User: What chemical problem does this site on the GST N-terminal domain-containing protein from Streptomyces pose for a binder?

Model: It is a mostly helical surface where alanines and leucines lie among charged side chains. A binder has to cover the nonpolar parts without stranding those charges away from water. All structures and outcomes here are computed, with no experimental confirmation.

User: The target sequence is: MPETTARSSLPCTPRIPCSADTPTPLVRGRIGVDRAGGFYPAPHRYELFLTEGCPESRALLSAVALLGLKGSVYVTTVPERPADAPEAHAALLSAYEATVHPFTGAPAVPALVDRWSGRLVSNHTADILDDLTGPLSEQVS

The starting design, an 84-residue minibinder, is: DEDEEDDELARILRKLIKIAIRAARRFKEEREEEEDEEEEDEEDDLIRNIKRFARFIRRHFPDFRPNDKEWEEFEEEFRDIIDD

Structure prediction before any mutation:
């Protein structure tokens, strides 16, 4: 069995906001001008799906606001219960299905979606933050 | 030397504090330019977002201080805004 050394302690536990606690595949796409992946930075291209009960979602929402990206990046808040916003939930699920083949888990947030291709870019919070701070902020307009 | 700070959430929060400091400096520069004229309105959104961020940190991470120097810098830059 692997043994881990001491970790830093934090006052609260990160939570994954989702309507189901099934494992969700990790998608680590990145936005960049030099990548063959096709995720070129552009205003009005990307949509960030978040939920209110998640500290990571609140962190990304704060980043969008503080970076002045509210007019550049679409933000959609998805309630925990799919029935409360079925269209938003369906859009998020569709992005997962377009990206993960086959996708059998529950869609999870935070998730950055490319509206041009309908594909999920990333559901990894640190990568999303790096993309918001870097390539998505460098566009100037 | 600072390997204890490899926690991903702590790294995310520290980056957000640096972003907030940068935003506050930009806001102060814009206000100094406008003091020759009446202040208006759209800066209220930035102030509101900084206050929300400060409340978010206090509410969800009351004991979290990734670095005393960074927190002190944040408080000095935002003192007038945070204490509202």
């Amino acid at each position: 069995m692997p043994e881990t050394t001491a970790r830093s302690s934090l006052p609260c536990t990160p939570r994954i906001p989702c309507s189901a606690d099934t494992p969700t595949p990790l998608v680590r796409g990145r936005i960049g001008v030099d990548r063959a992946g096709g995720f070129y930075p552009a205003p009005h291209r990307y949509e960030l799906f978040l939920t209110e009960g998640c500290p990571e979602s609140r962190a990304l929402l704060s980043a969008v606001a503080l970076l002045g990206l509210k007019g550049s990046v679409y933000v959609t808040t998805v309630p925990e219960r799919p029935a409360d916003a079925p269209e938003a939930h369906a859009a998020l699920l569709s992005a997962y299905e377009a990206t993960v083949h086959p996708f059998t888990g529950a869609p999870a947030v935070p998730a950055l979606v490319d509206r041009w291709s309908g594909r999920l870019v990333s559901n990894h919070t640190a990568d999303i933050l790096d993309d918001l701070t870097g390539p998505l902020s460098e566009q100037v307009s | 030397d600072e390997d204890e700070e490899d926690d991903e959430l702590a790294r995310i929060l520290r980056k957000l504090i640096k972003i907030a400091i940068r935003a506050a400096r930009r806001f102060k520069e814009e206000r100094e330019e406008e003091e020759d004229e009446e202040e208006e309105d759209e800066e209220d959104d930035l102030i509101r977002n900084i206050k929300r961020f400060a409340r978010f940190i206090r509410r969800h991470f009351p004991d979290f201080r990734p670095n005393d120097k960074e927190w002190e810098e944040f408080e000095e830059e935002f003192r007038d805004i945070i204490d509202d």

Does a variant with R11→K and A23→I, both in the binder's first helix, retain less affinity than the start?

Model: No, its predicted affinity is about the same. The start has no reliably modelled position on the target, so there are no earlier contacts to compare. In the variant, I23 rests against target L66, while K11 makes no lasting contact. The start remains the best design so far.

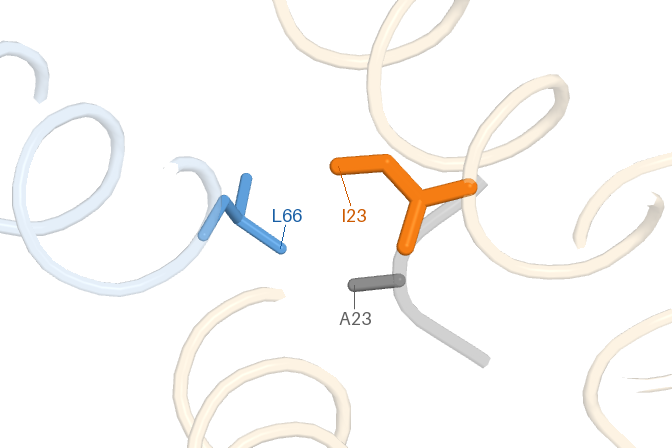
A23→I beside target L66, with the old side chain in gray, the new one in orange and target residues in blue. Each close-up shows one of several predicted models, with close polar atoms joined by dashes; the discussion ignores those that don't recur across predictions.

User: Does L16→Y, in the same helix, leave binding intact?

Model: No, it is predicted to impair binding. Tyrosine adds bulk and a hydroxyl, but neither design docks convincingly, so no contact explains the loss.

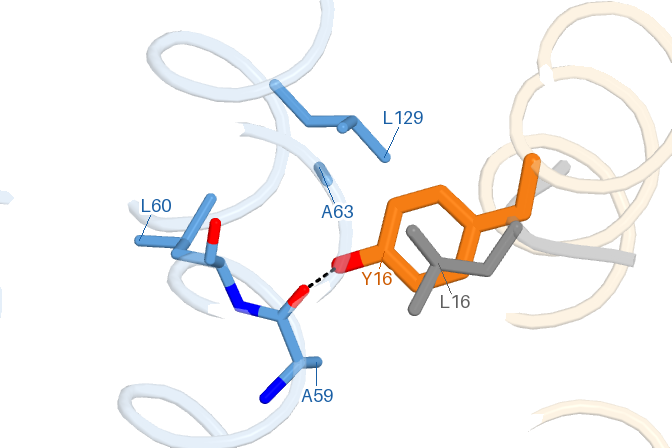
L16→Y with target A59, L60, A63 and L129.

User: Should the combination of I12→L, A20→M, A23→D and F61→W be avoided?

Model: Yes, predicted binding drops. The changes fall in the first helix and, for F61, a loop. The placement stays uncertain, and none can be blamed individually.

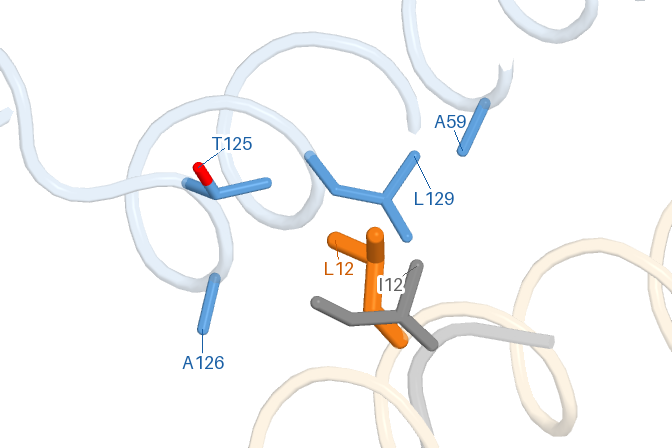
I12→L with target A59, T125, A126 and L129.

User: True or false: with K15→R, L16→R, N49→F and I50→Q, the binder no longer binds as well as the start.

Model: True, it is expected to bind less well. Two nonpolar residues, one in each of the first two helices, become polar or charged, which might matter. With no dependable docking, that is only a guess, and the start is kept.

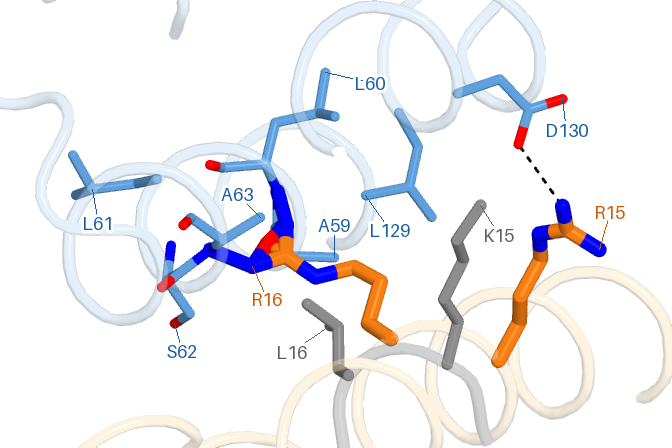
L16→R and K15→R with target A59, S62, A63, L129 and D130.

User: Were the binder to carry K15→R and D44→R, how would it fare?

Model: Likely better than the start, and it now has a defined position in the prediction. Binder R15 lies against target L129 and forms a salt bridge with D130. Arginine suits this spot, offering a hydrocarbon stem to the leucine and a positive tip to the aspartate. R44, in the second helix, has no stable partner, though its share of the gain cannot be separated. Both changes enter the best design so far.

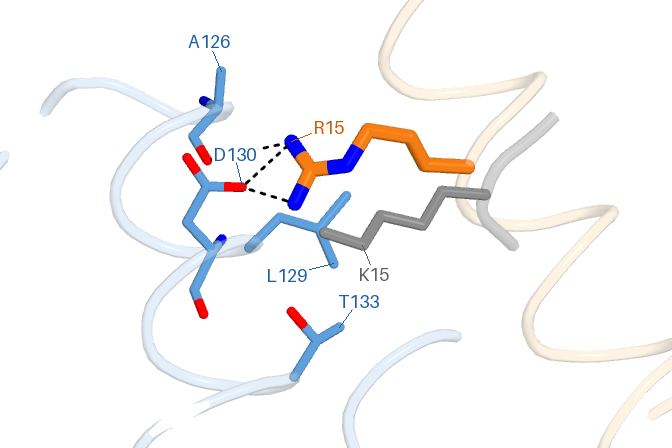
K15→R with target A126, L129, D130 and T133.

User: Is it a worse binder after L16→F and I19→L?

Model: Yes, far worse in the prediction. Binder L16 sits on target A59 and A63, and I19 on L66, L67 and T133. After the changes, the binder can no longer be placed reliably. Both new residues are hydrophobic, so shape is the likely problem, at either position or both.

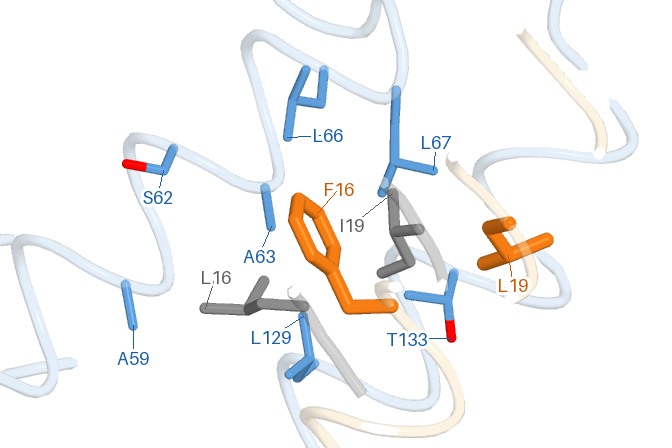
L16→F and I19→L with target A59, A63, L66, L67 and T133.

User: Does the variant with only I19→T retain less affinity than the best design so far?

Model: Yes, much less is predicted, and the docking again becomes uncertain. Threonine keeps isoleucine's branching but is smaller and carries a hydroxyl, which probably makes it a poor partner for target L66 and L67. I19 stays.

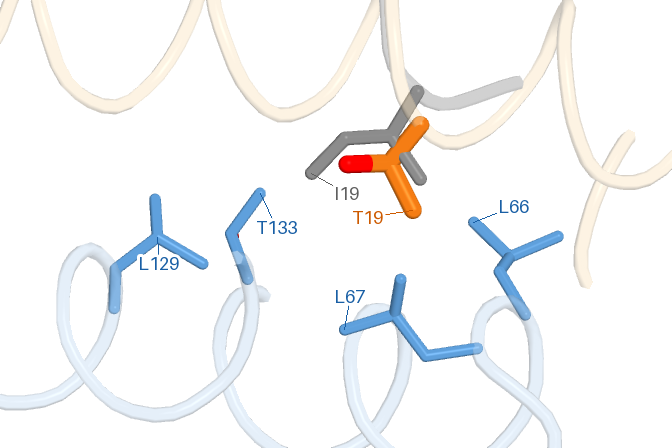
I19→T with target L66, L67, L129 and T133.

User: Does N49→A, in the second helix, leave binding intact?

Model: Yes, and it greatly improves predicted binding. Both residues touch target A65, whose methyl group offers nothing to asparagine's polar amide. Alanine plausibly fits more snugly, and it also favors a helix. The gain comes even though binder F61 leaves target P55 and binder R59 approaches the similarly charged target R58. A49 is carried forward.

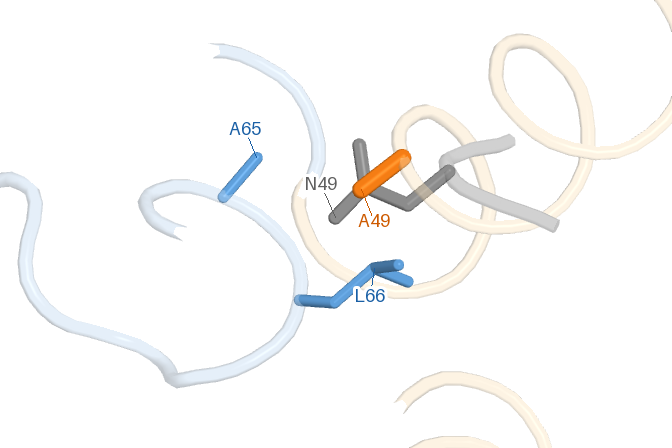
N49→A with target A65 and L66.

User: Should A23→Q be avoided?

Model: No, it boosts predicted binding and is kept. Binder A23 simply touches target L66, whereas Q23 hydrogen-bonds to that residue's backbone. The longer, polar side chain seems to supply a bond that a methyl group cannot. Meanwhile, binder A49 gains contact with L66 and I19 loses it.

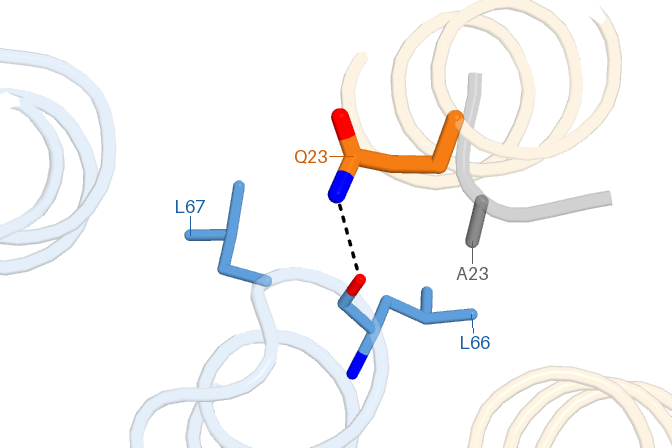
A23→Q with target L66 and L67.

User: True or false: with I12→L alone, the binder no longer binds as well as the best design so far.

Model: True, modelled binding is weaker. Binder I12 leans on target T125, and leucine reaches A59 and L129 as well. Those added contacts do not explain a loss, although isoleucine's shape may fit better. Touching more of the target is no guarantee of improvement, and I12 stays.

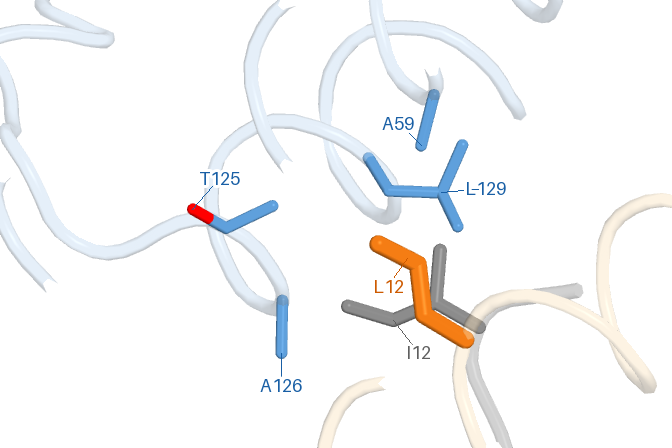
I12→L with target A59, T125, A126 and L129.

User: Were the binder to carry L9→M, D36→T, R59→E and H60→D, how would it fare?

Model: Likely better, by the prediction. At binder position 60, in the second helix, histidine only grazes target R58, while aspartate forms a salt bridge with it. Binder E59 brushes R58 too, putting a negative charge where there was a positive one. In the first helix, M9 keeps L9's contact with target E56 but loses P55, and loop position 36 stays out of contact. Charge matching is a reasonable explanation, but no change is isolated. All four are carried forward.

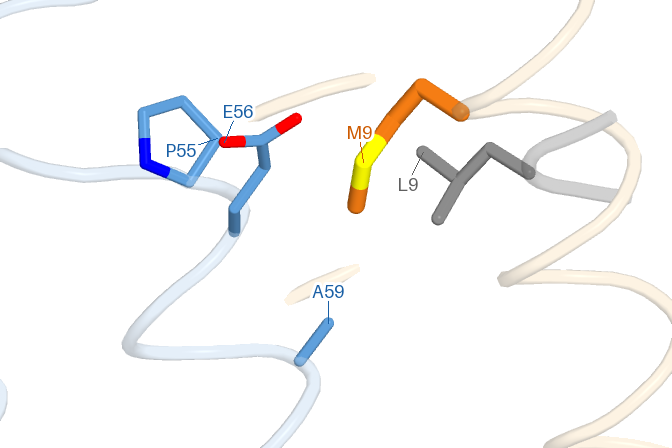
L9→M with target P55, E56 and A59.

User: Is it a worse binder after E77→L, in the third helix?

Model: No, it is predicted to bind about the same. Neither side chain holds a contact with the target, which probably explains the indifference. The change is not kept.

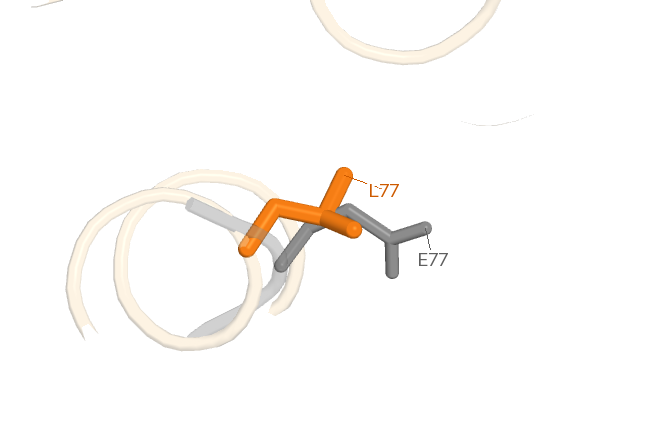
E77→L, with no target residue close enough to be drawn.

User: Does the variant with E8→Q, L16→M and A49→L retain less affinity?

Model: Yes, far less is predicted. Binder M16 adds target S62 and L129 to leucine's contacts with A59 and A63. L49 keeps target A65 but loses L66. Binder E8 skims target H124 and A126, and Q8 only H124. The longer side chains at 16 and 49 may hold the helices away from the surface, but the blame cannot be divided.

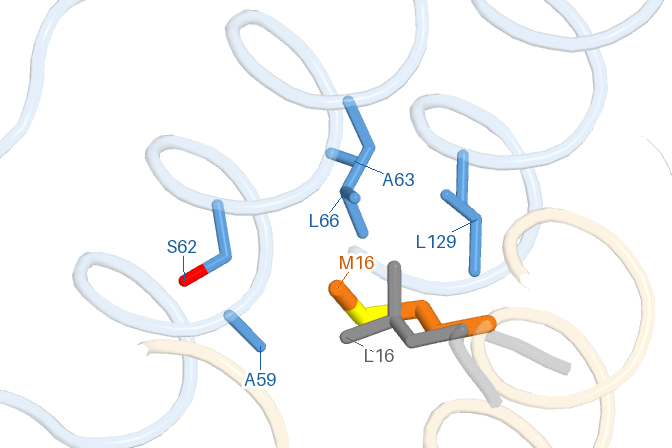
L16→M with target A59, S62, A63, L66 and L129.

User: Does A49→W leave binding intact?

Model: No, it severely impairs predicted binding. Tryptophan touches target A65 and L66, just as alanine does, so its large ring gains no new partner. This single change suggests that the second helix lies too close to the target here to accommodate bulk. A49 stays.

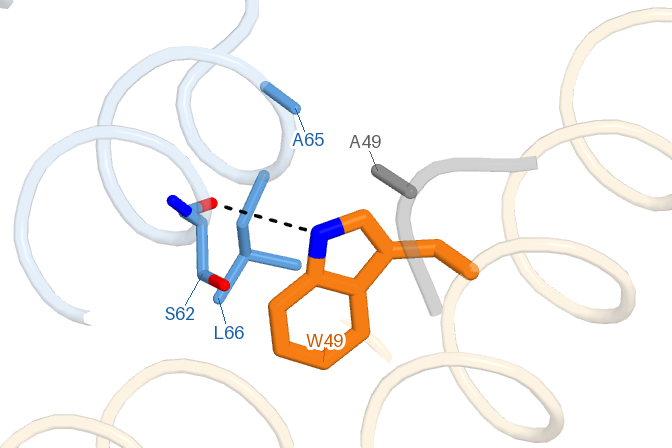
A49→W with target S62, A65 and L66.

User: Should I19→F be avoided?

Model: Yes, predicted binding drops sharply. Binder F19 keeps isoleucine's contact with target L67 and adds T133, while binder I12 picks up L129, so lost contacts are not the explanation. With threonine also faring badly, the position seems to need isoleucine's size and shape as well as its nonpolar character.

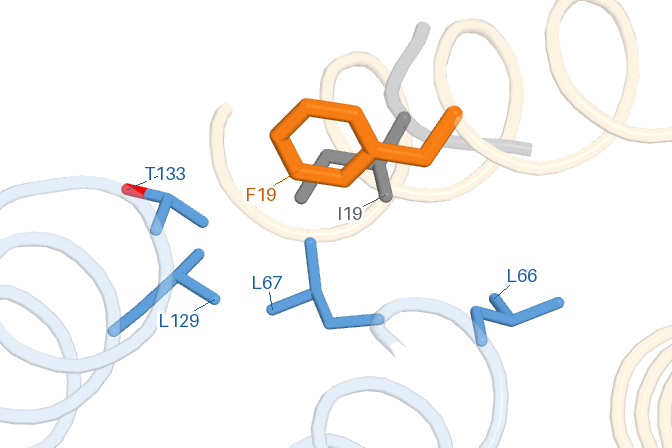
I19→F with target L66, L67, L129 and T133.

User: True or false: with A20→V, A49→I and F56→L, the binder no longer binds as well as the best design so far.

Model: True, it is expected to bind far less well. Binder V20 still meets target L66, and I49 still meets A65 and L66. Binder L56 keeps phenylalanine's contacts with target R58 and A59 but loses P55. Elsewhere, binder F53 leaves L66, E8 hydrogen-bonds to target H124, and I12 reaches A126 and L129. Crowding where the alanines were could be shifting the binder, although losing the aromatic ring may also count.

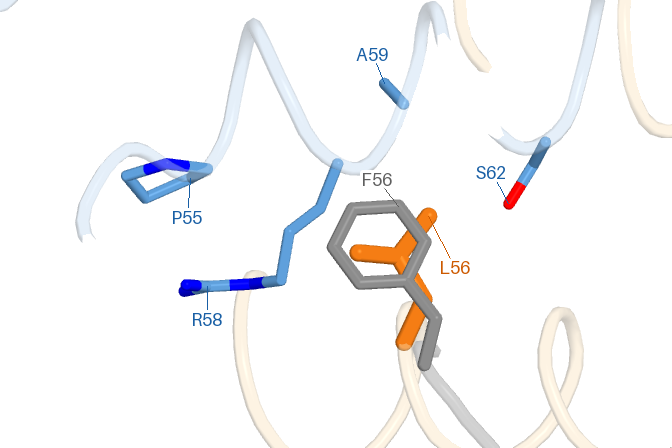
F56→L with target P55, R58, A59 and S62.

User: Were the binder to carry E2→N, N67→H and E73→K, how would it fare?

Model: Likely better, according to the prediction, so all three are kept. Binder positions 2 and 67 lie in loops and 73 in the third helix. None engages the target steadily before or after. The very acidic binder becomes less negative, but the contacts do not account for the gain.

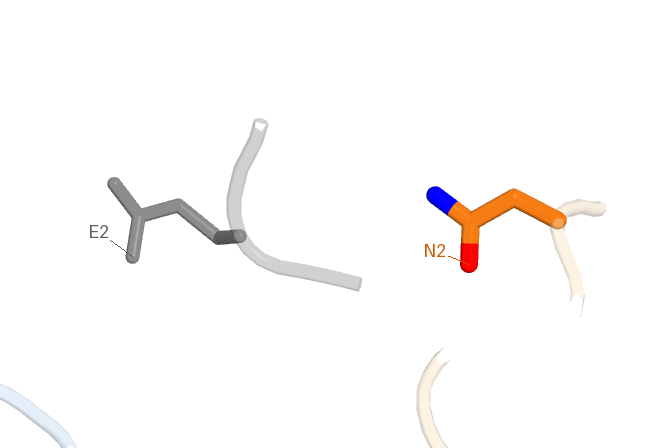
E2→N, with the old binder laid onto the new pose and no target residue close enough to be drawn.

User: Is it a worse binder after R15→L and L16→V?

Model: No, predicted binding is about the same. Binder L15 keeps target L129 but gives up the salt bridge to D130, and V16 moves from A59 and A63 to L129. Binder I12, Q23 and F53 gain contacts with target E56, L67 and S62, respectively, which may compensate. The salt bridge thus appears dispensable in this pairing. The best design so far is unchanged.

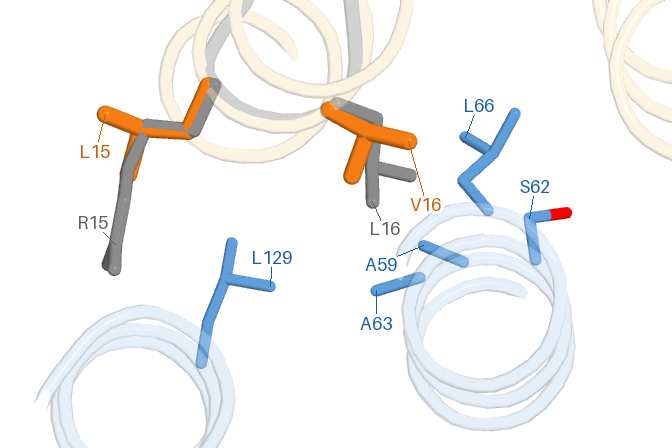
L16→V and R15→L, with the old binder laid onto the new pose, beside target A59, S62, A63, L66 and L129.

User: Does the variant with E8→D, R15→W, I50→V and F53→I retain less affinity?

Model: Yes, much less is predicted. Binder W15 spreads over target A126, L129 and D130 but cannot form a salt bridge. The shorter D8 and V50 lose light contacts, with target H124 and A126 and with L66, respectively. Binder I53 trades phenylalanine's faint touch on S62 for L66, which I19 also regains. Tryptophan over an aspartate may be costly, but no single cause is established.

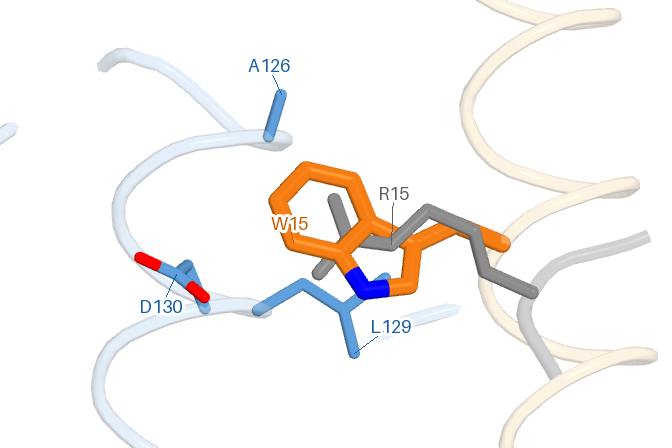
R15→W with target A126, L129 and D130.

User: Which design is best overall?

Model: The one completed by E2→N, N67→H and E73→K. It is predicted to bind far better than the start, with a confidently modelled interface.

Its sequence is: DNDEEDDEMARILRRLIKIAIRQARRFKEEREEEETEEEEDEERDLIRAIKRFARFIREDFPDFRPHDKEWEKFEEEFRDIIDD

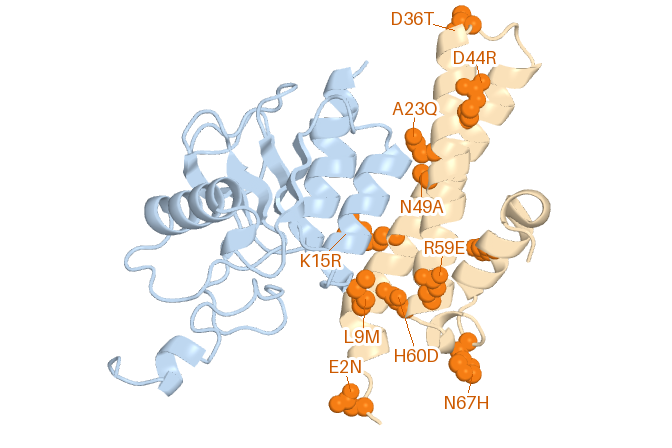
The whole final complex, with the target in pale blue, the binder in pale orange and side chains that differ from the start as orange spheres.

User: What does this target want from a binder?

Model: The predictions favor two helices fitted closely over its nonpolar patch. On the binder's first helix, I12 meets target T125, L16 covers A59 and A63, I19 meets L67 and T133, and A20 rests on L66. On the second, L46 meets target L66, A49 sits on A65 and L66, and F56 lies over R58 and A59. The clearest preferences are a very small side chain at 49 and isoleucine at 19, followed by isoleucine over leucine at 12.

Around that core, the favored design has M9 against target P55 and E56, and Q23 hydrogen-bonded to the backbone of L66. Binder D60 pairs with target R58, and R15 with D130, though neither salt bridge is shown to be essential. Binder R52 remains near target K70, a pairing of like charges left untested.

The predictions argue against bulk at 49, against threonine or phenylalanine at 19, and, less firmly, against aromatic or longer side chains at 16. They favor a close fit over simply touching more of the target.